The target is a bacterial NTP pyrophosphohydrolase MazG-like domain-containing protein.

Target sequence: MELKELQTRVDSWIKEYGVRYFNELTNMAILTEEVGELARVMARKYGEQSFKAGEKENLADEMADVLWVLTCLANQTGVDLTEAMESNFAKKTNRDRKRHKNNPKIQEH

Starting nanobody, numbered sequentially along the chain: QVQLQESGGGLVQAGGSLRLSCAASERTRRIKAIGWFRQAPGREREFLAQILTRSGITYYAESVKDRTTISRDNAKNTVYLEMNNLNADDTGIYFCAASYTPWGLVPEAYAYWGQGTQVTVSS

The predicted pose of the binder on its target:
């Protein structure tokens, strides 16, 4: 699924099932909540904490919830995520080239 | 699975108030919202209010927001709906429902439903 399709499908879902978007600040608060849920799953799966009895790992669903709300915010504010990411990649590439010209190093994993 | 049970309905005088309870059989992190709907005779279910299960953020239908409060008691696993200044148009069956998403405000977005409780406003 491309980012433009994601933005379109989220917009269609909201119009069919949600009637309208929540305001931007409400969705920002919800985004923070979903990031918190993702952090809990990450800490229990990859950290020193264990899942409580009966809890199930749902990392993909928590990531999807975060992306959903970010996509809502992009739609509401008129941000084209494809253009934003392309511009952001170009910026990072120029910064990384300048920083790595003097001493580039590739680490094996 | 989540089972929901409404209580607190009955006969109410015009100008009075209602306070409904929605008890859940258990709490799960997958349920993101609890909502209240109502259905007047011969009409479709109408969204009234929603509360997010984790943050407690609330959302109200514009038609009722000035006289309606949704709240929760996590220790009892119960969500409440209070509505004031009732009139005859408030007569109907009131349902609580649970959703996997906070953004759906129509009945089709809610996965689990209670059986409903009748509220009748006398003139």
């Amino acid at each position: 699924m491309e980012l433009k399709e994601l933005q379109t499908r989220v917009d269609s879902w909201i119009k069919e099932y949600g009637v309208r978007y929540f305001n931007e600040l409400t969705n920002m608060a919800i985004l923070t909540e979903e990031v918190g849920e993702l952090a809990r799953v990450m800490a229990r799966k990859y950290g020193e904490q264990s899942f409580k009895a009966g809890e199930k790992e749902n990392l993909a669903d928590e990531m999807a919830d975060v992306l959903w709300v970010l996509t809502c915010l992009a739609n509401q504010t008129g941000v084209d995520l494809t253009e934003a990411m392309e511009s952001n990649f170009a910026k990072k590439t120029n910064r990384d080239r300048k920083r790595h010209k003097n001493n580039p190093k590739i680490q094996e994993h | 699975q989540v089972q929901l049970q409404e209580s607190g309905g009955g006969l109410v005088q015009a100008g009075g108030s209602l306070r409904l309870s929605c008890a859940a059989s258990e709490r799960t992190r997958r349920i993101k919202a609890i909502g209240w709907f109502r259905q007047a005779p011969g009409r479709e279910r109408e969204f009234l209010a929603q509360i997010l299960t984790r943050s407690g953020i609330t959302y109200y239908a514009e038609s009722v927001k000035d006289r309606t409060t949704i709240s929760r008691d996590n220790a009892k696993n119960t969500v409440y709906l209070e509505m004031n200044n009732l009139n005859a148009d408030d007569t109907g069956i009131y349902f609580c429902a649970a959703s996997y998403t906070p953004w759906g405000l129509v009945p089709e977005a809610y996965a689990y439903w209670g059986q409903g409780t009748q509220v009748t406003v006398s003139s």

All structures and binding changes described here are computed, not measured, and reflect how a predictive model rates each variant's interface.

## Variant 1: Y59W and G104Q

Combining Y59W in CDR2 with G104Q in CDR3 is computed to be unfavorable. In the starting design, which is the first template, Tyr59 hydrogen-bonds to target Arg20 and rests on Phe22, while Gly104 grazes target Trp13, Tyr17 and Gly18. The variant cannot be placed reliably on the target. Both changes add bulk, and either could be responsible.

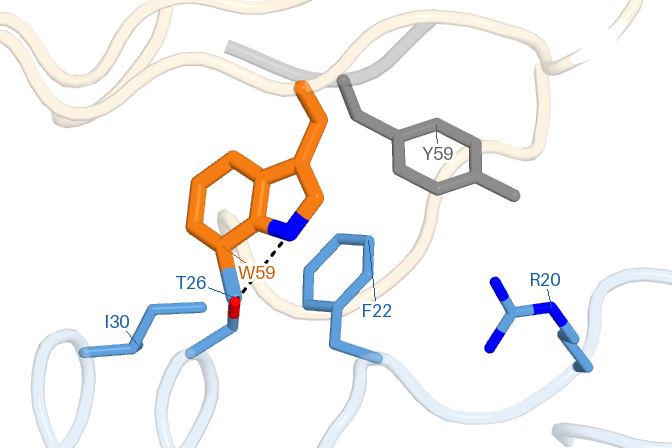
Y59W beside target Arg20 and Phe22, with the old side chain gray, the new one orange and target residues blue. Each close-up shows one of several predicted models, with close polar atoms joined by dashes; the text goes by what most predictions agree on, which may be fewer bonds.

## Variant 2: R54T and T101K

With R54T in CDR2 and T101K in CDR3, the predicted effect is negative. The template's Arg54 forms salt bridges with target Glu34 and Glu37, and Thr101 lies against target Trp13. No dependable complex emerges, but threonine cannot replace those charge pairs, and a long lysine may fit poorly beside the tryptophan.

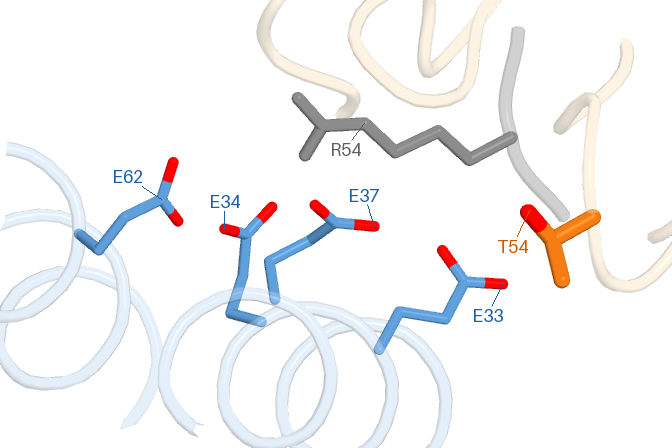
R54T near target Glu33, Glu34 and Glu37.

## Variant 3: L52S and P102M

L52S in CDR2 together with P102M in CDR3 is predicted to be tolerated, without a gain, so the template stays. Leu52 and Pro102 both touch target Ile30. Ser52 makes no lasting contact, whereas Met102 reaches target Phe22 as well as Ile30, so added nonpolar contact from one loop may offset its loss from the other.

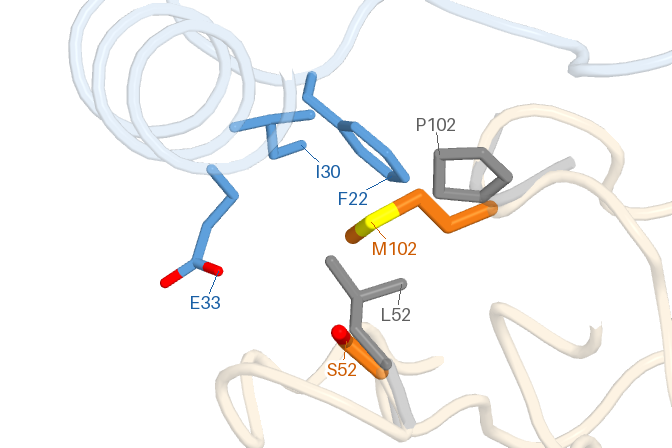
P102M and L52S around target Phe22 and Ile30.

## Variant 4: Y59W and L105R

The variant carrying Y59W and the CDR3 change L105R is predicted to bind better and becomes the template. Trp59 gives up the hydrogen bond to target Arg20 but lies across Arg20, Tyr21 and Phe22. Arg105 keeps leucine's main-chain hydrogen bond with target Tyr17 and its packing on Gly18 and Phe22, and adds hydrogen bonds to the backbone of Gly18 and Arg20. Arginine plausibly suits this target loop because its stem can pack while its tip donates bonds to carbonyls.

Elsewhere, binder Glu62 pairs with target Arg20, and binder Trp103 meets target Trp13. Since Trp59 is accommodated here, G104Q becomes the likelier problem in variant 1.

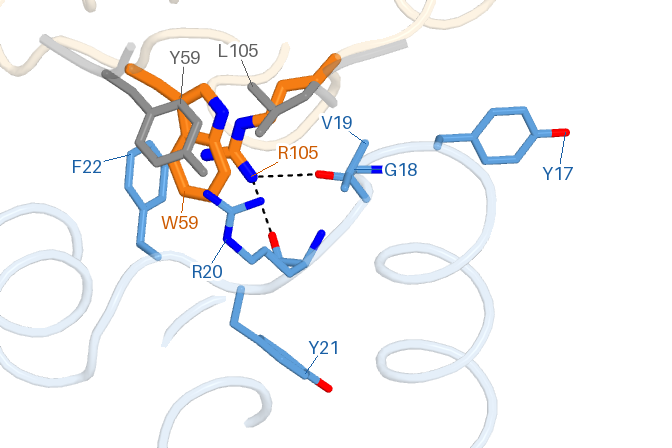
L105R and Y59W along target Tyr17 to Phe22.

## Variant 5: S55M and V106T

The predicted effect of S55M in CDR2 with V106T in CDR3 is positive, and both changes enter the template. Met55 trades serine's hydrogen bonding with target Glu33 for packing against Ala29 and Glu33, while binder Arg54 gains a salt bridge to Glu33. Thr106, similar in shape to valine, still lies on target Tyr17 and makes a main-chain hydrogen bond with it. Fuller coverage of the target helix may help, although the two contributions cannot be separated.

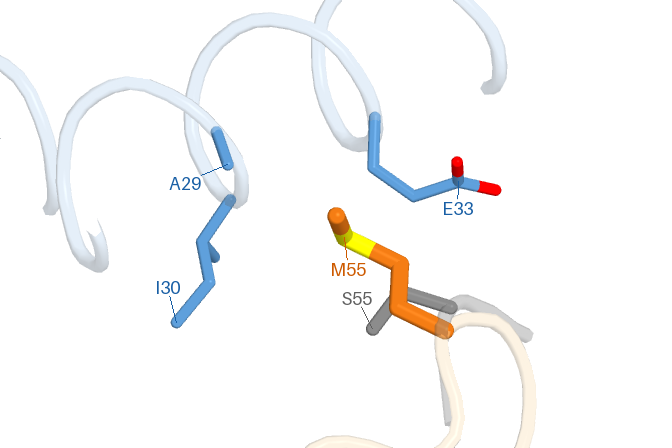
S55M beside target Ala29, Ile30 and Glu33.

## Variant 6: R105I and T106V

Pairing R105I with T106V is computed to be strongly unfavorable. Val106 reproduces threonine's contacts with target Tyr17. Ile105 also keeps its main-chain bond to Tyr17, but loses the side-chain bonds to the target loop and shifts its packing from Phe22 to Val19. Binder Leu52 leaves Phe22 too, while Pro102 gains contact with target Ile30. These differences point mainly to position 105.

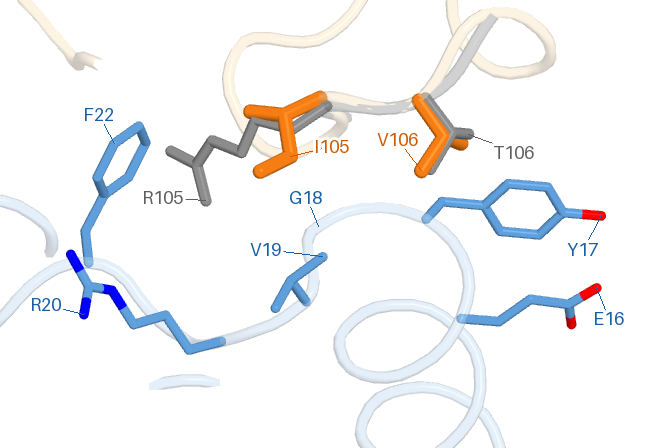
R105I and T106V near target Tyr17, Gly18, Val19 and Phe22.

## Variant 7: R29L and M55S

R29L in CDR1, combined with the reversion M55S, is predicted to bind worse. Binder Arg29 forms a salt bridge with target Glu37 and lies against Arg40 despite their like charges, whereas Leu29 only brushes target Arg40 and Glu57. Ser55 recovers a backbone hydrogen bond to target Glu33 but loses methionine's packing, and binder Arg54 releases Glu33. The lost charge pairs may outweigh any relief of repulsion.

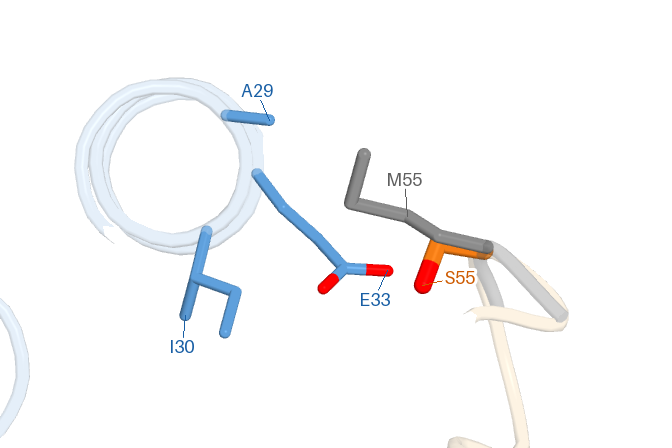
M55S near target Ala29 and Glu33.

## Variant 8: L52P and T106S

Together, L52P and T106S are predicted to be highly damaging. Pro52 abandons leucine's contacts with target Phe22 and Ile30, while Ser106 preserves the interactions with target Tyr17. Binder Arg105 loses its hold on target Arg20 and Phe22, and new contacts from binder Met55 and Ile57 do not appear to compensate. Because Ser52 was tolerated in another pairing, proline's backbone constraint may matter more than the missing leucine, though Ser106 could contribute.

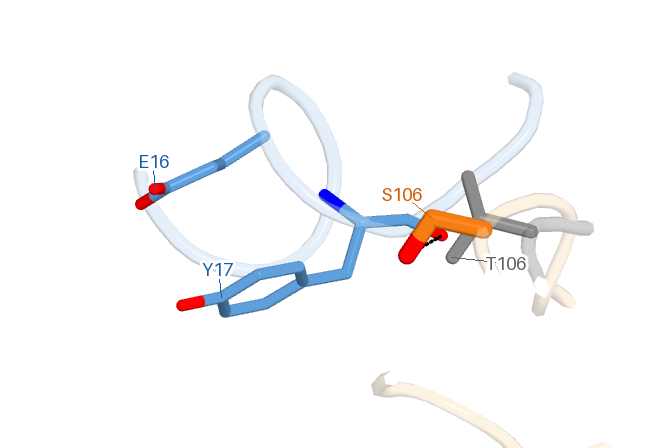
T106S beside target Glu16 and Tyr17.

## Variant 9: T106W

On its own, T106W has a large negative predicted effect. Tryptophan still touches target Tyr17, but threonine's main-chain hydrogen bond to that residue disappears. Valine and serine can both make this bond, which suggests that the bulky ring pushes the two backbones out of alignment.

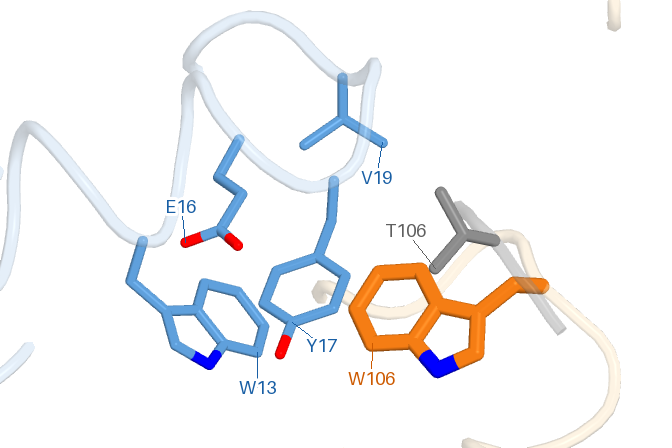
T106W among target Trp13, Glu16, Tyr17 and Val19.

## Variant 10: L52Q and G104Y

A variant with L52Q and G104Y is predicted to bind much worse. Its position on the target is uncertain, so new contacts cannot be assigned. Glutamine puts a polar group where leucine meets target Phe22 and Ile30, and tyrosine needs room where glycine skims target Trp13, Tyr17 and Gly18. Both replacements of Gly104 accompany an uncertain complex, hinting at limited space, but neither is tested alone.

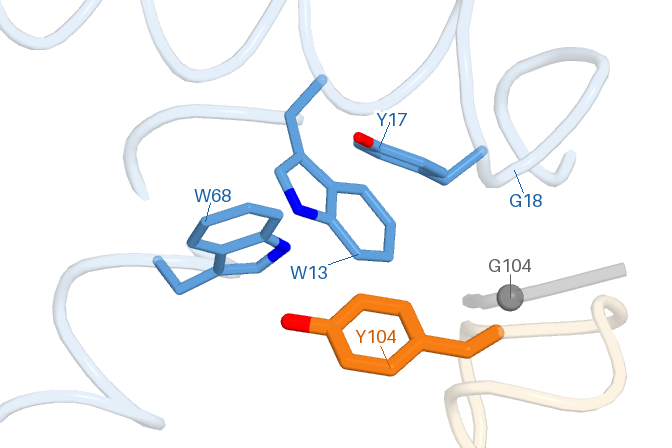
G104Y near target Trp13, Tyr17, Gly18 and Trp68.

## Variant 11: P102W and R105L

Introducing P102W with R105L is computed to be very unfavorable. Where proline lightly touches target Phe22 and Ile30, Trp102 packs against Ile30, Glu34, Asp65 and Val69, and binder Trp103 reaches target Cys72. Leu105, however, loses all of arginine's hydrogen bonds and rests only on target Val19. Extra packing on the helices apparently cannot make up for releasing the loop, and a large ring beside two acidic residues may carry its own cost.

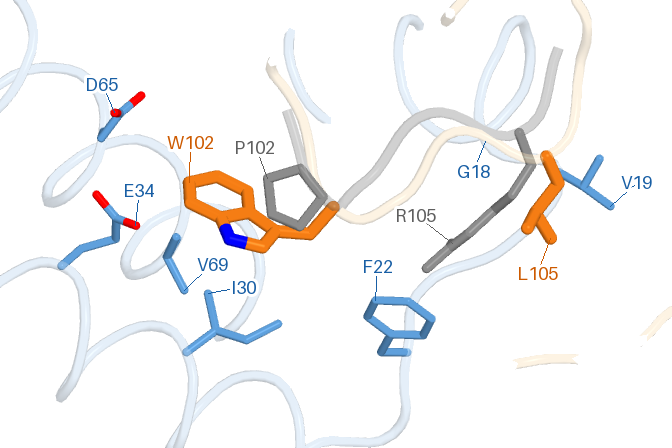
R105L and P102W with target Val19, Ile30, Glu34, Asp65 and Val69.

## Variant 12: W103H

The single CDR3 change W103H is predicted to be advantageous and is carried forward. Trp103 packs among target Ile14, Phe22, Ile30, Trp68 and Val69 and hydrogen-bonds to Asn27. Histidine retains Ile14, Phe22 and the Asn27 bond, gives up the other packing, and adds a hydrogen bond to Trp68. Binder Ile57 also settles on target Phe22. A smaller ring with two nitrogens seems to match this pocket's polar groups better.

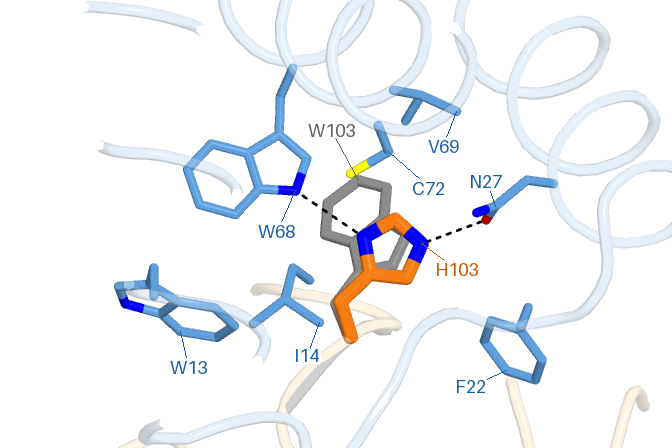
W103H among target Ile14, Phe22, Asn27 and Trp68.

## Variant 13: R105G

For R105G, the predicted effect is sharply negative. Glycine only skirts target Tyr17, Gly18 and Val19, and even the main-chain bond to Tyr17 is gone. Binder Ile57 leaves target Phe22, although Met55 gains target Ile30. Removing the side chain probably both detaches and loosens this part of CDR3.

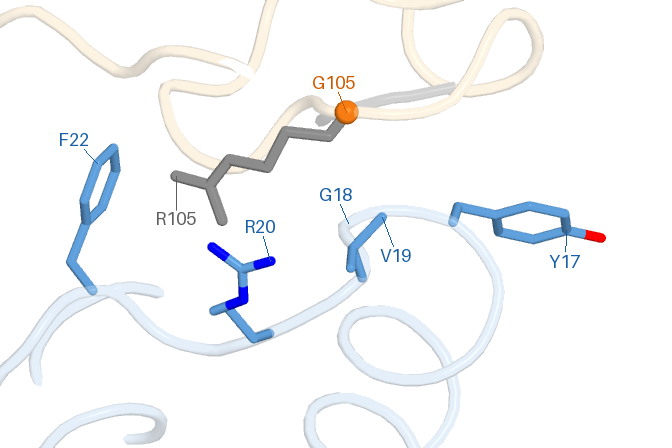
R105G alongside target Tyr17 to Arg20 and Phe22.

## Variant 14: W59Y

The reversion W59Y is computed to be about neutral, and the template keeps Trp59. Tyrosine exchanges packing on target Arg20 and Tyr21 for a hydrogen bond to Arg20, while still covering Phe22. Either aromatic residue appears adequate, which suggests that L105R supplies most of the predicted gain in variant 4.

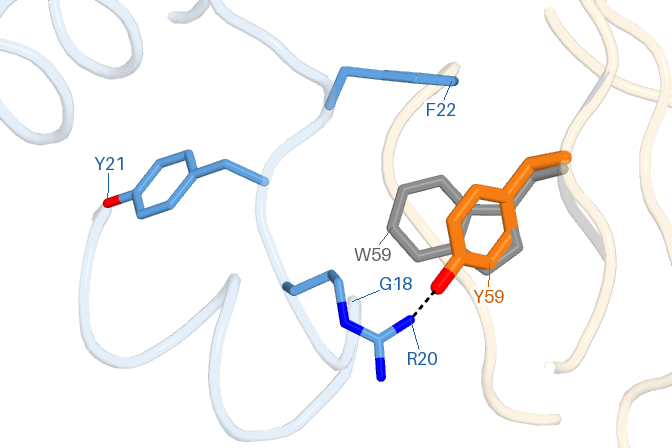
W59Y beside target Arg20, Tyr21 and Phe22.

## Variant 15: R105P

R105P is predicted to be severely damaging, and no reliable arrangement of the complex is found. Proline has neither a backbone amide hydrogen nor a polar tip, so it is unlikely to reproduce arginine's bonds to target Tyr17, Gly18 and Arg20. Its ring may also distort CDR3.

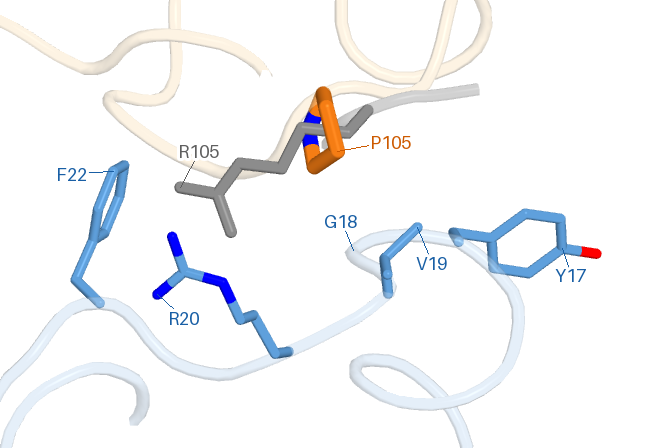
R105P near target Tyr17, Gly18, Arg20 and Phe22.

## Variant 16: M55W and T101I

With M55W and T101I, the nanobody is predicted to bind far worse. Trp55 keeps the packing on target Ala29 and Glu33 and adds a hydrogen bond to Glu33, while Ile101 touches target Trp13 as threonine does. Binder Lys32 gains a salt bridge to Glu33, and Ile57 loses target Phe22. These contacts do not explain so large a decline.

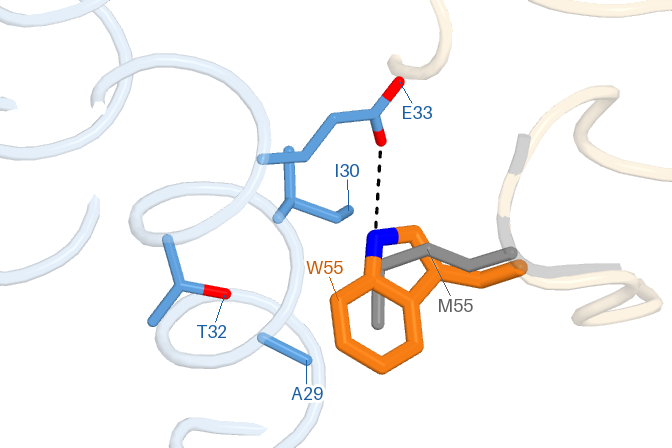
M55W against target Ala29 and Glu33.

## Variant 17: H103W and R105L

Restoring two starting residues through H103W and R105L is computed to be markedly unfavorable. Trp103 regains its broad packing but loses histidine's bond to target Trp68. Leu105 holds target Tyr17 through the main chain and touches Gly18, without arginine's side-chain bonds or its contact with Phe22. At both positions, the result is consistent with a preference for well-placed polar groups.

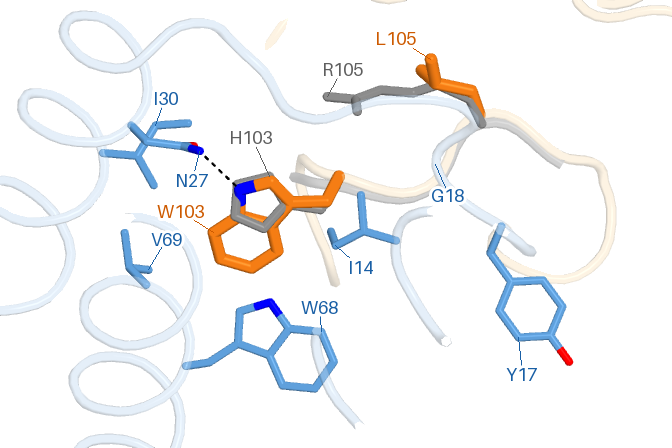
H103W and R105L with target Tyr17, Gly18, Asn27 and Trp68.

## Variant 18: R105I

Alone, R105I is predicted to bind much worse. Isoleucine keeps the main-chain bond to target Tyr17 and packs on Gly18 and Val19, but cannot replace arginine's bonds to the loop. The loss spreads to CDR2, where Leu52 and Ile57 leave target Phe22 and Trp59 leaves target Arg20. Arg105 therefore seems to help seat the neighboring loop, and its replacement could account for variant 6.

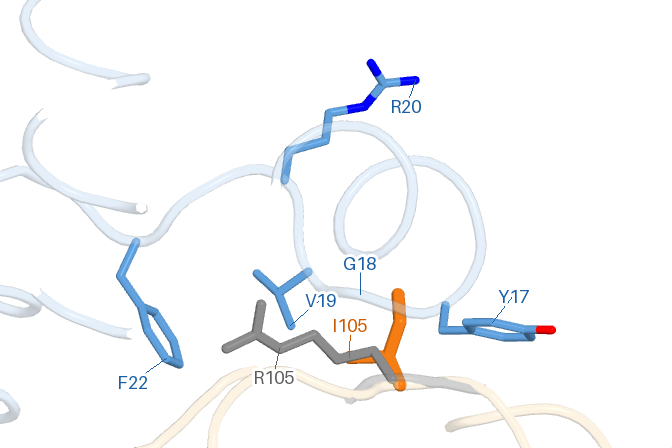
R105I near target Tyr17, Gly18, Val19 and Phe22.

## Variant 19: R30M

The CDR1 change R30M leaves predicted binding essentially unchanged and is not retained. Neither arginine nor methionine makes a persistent contact with the target, which likely explains the indifference.

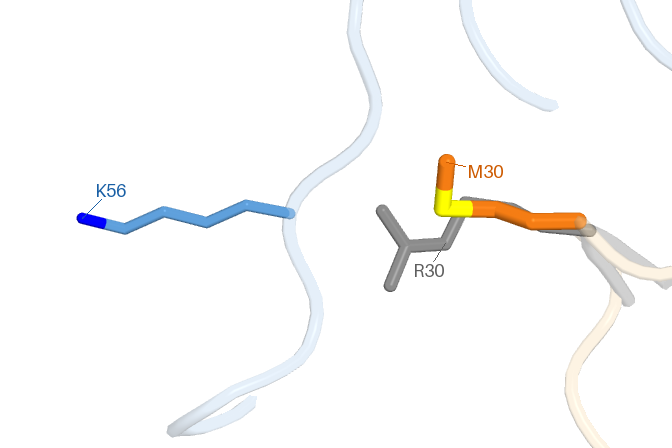
R30M with target Lys56.

## What the target favors

The best design overall is variant 12, which carries S55M, Y59W, W103H, L105R and V106T. It has a confidently modelled interface and is predicted to bind far better than the starting nanobody.

Final sequence: QVQLQESGGGLVQAGGSLRLSCAASERTRRIKAIGWFRQAPGREREFLAQILTRMGITWYAESVKDRTTISRDNAKNTVYLEMNNLNADDTGIYFCAASYTPHGRTPEAYAYWGQGTQVTVSS

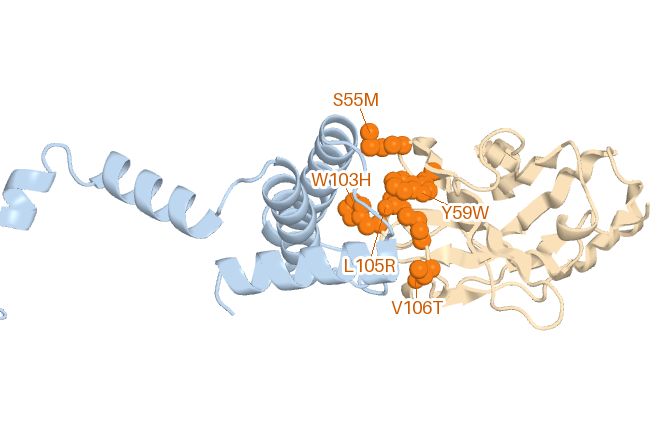
The final complex, with the target pale blue, the binder pale orange and the changed side chains as orange spheres.

The predictions favor a CDR3 that fits closely against the target's Tyr17 to Phe22 segment. The clearest preference is for arginine at binder position 105, where it bonds to the loop backbone. Histidine is preferred to tryptophan at 103, where it links target Asn27 and Trp68. Position 106 suits a compact residue such as threonine that preserves the main-chain bond to Tyr17, and 104 is probably best left as glycine.

Around this core, the predictions favor tyrosine or tryptophan at binder position 59, joining Leu52 and Ile57 over target Phe22. On evidence from paired changes only, they also favor Met55 against target Ala29 and Glu33, and retaining Arg29 and Arg54 opposite the target's glutamates. Binder Lys32 pairs with target Glu34 and Asp65 but is untested.

The changes to avoid are nonpolar residues, glycine or proline at 105 and tryptophan at 106. Less certainly, the predictions also disfavor proline at 52, bulk at 104 and the loss of positive charge facing the acidic helix.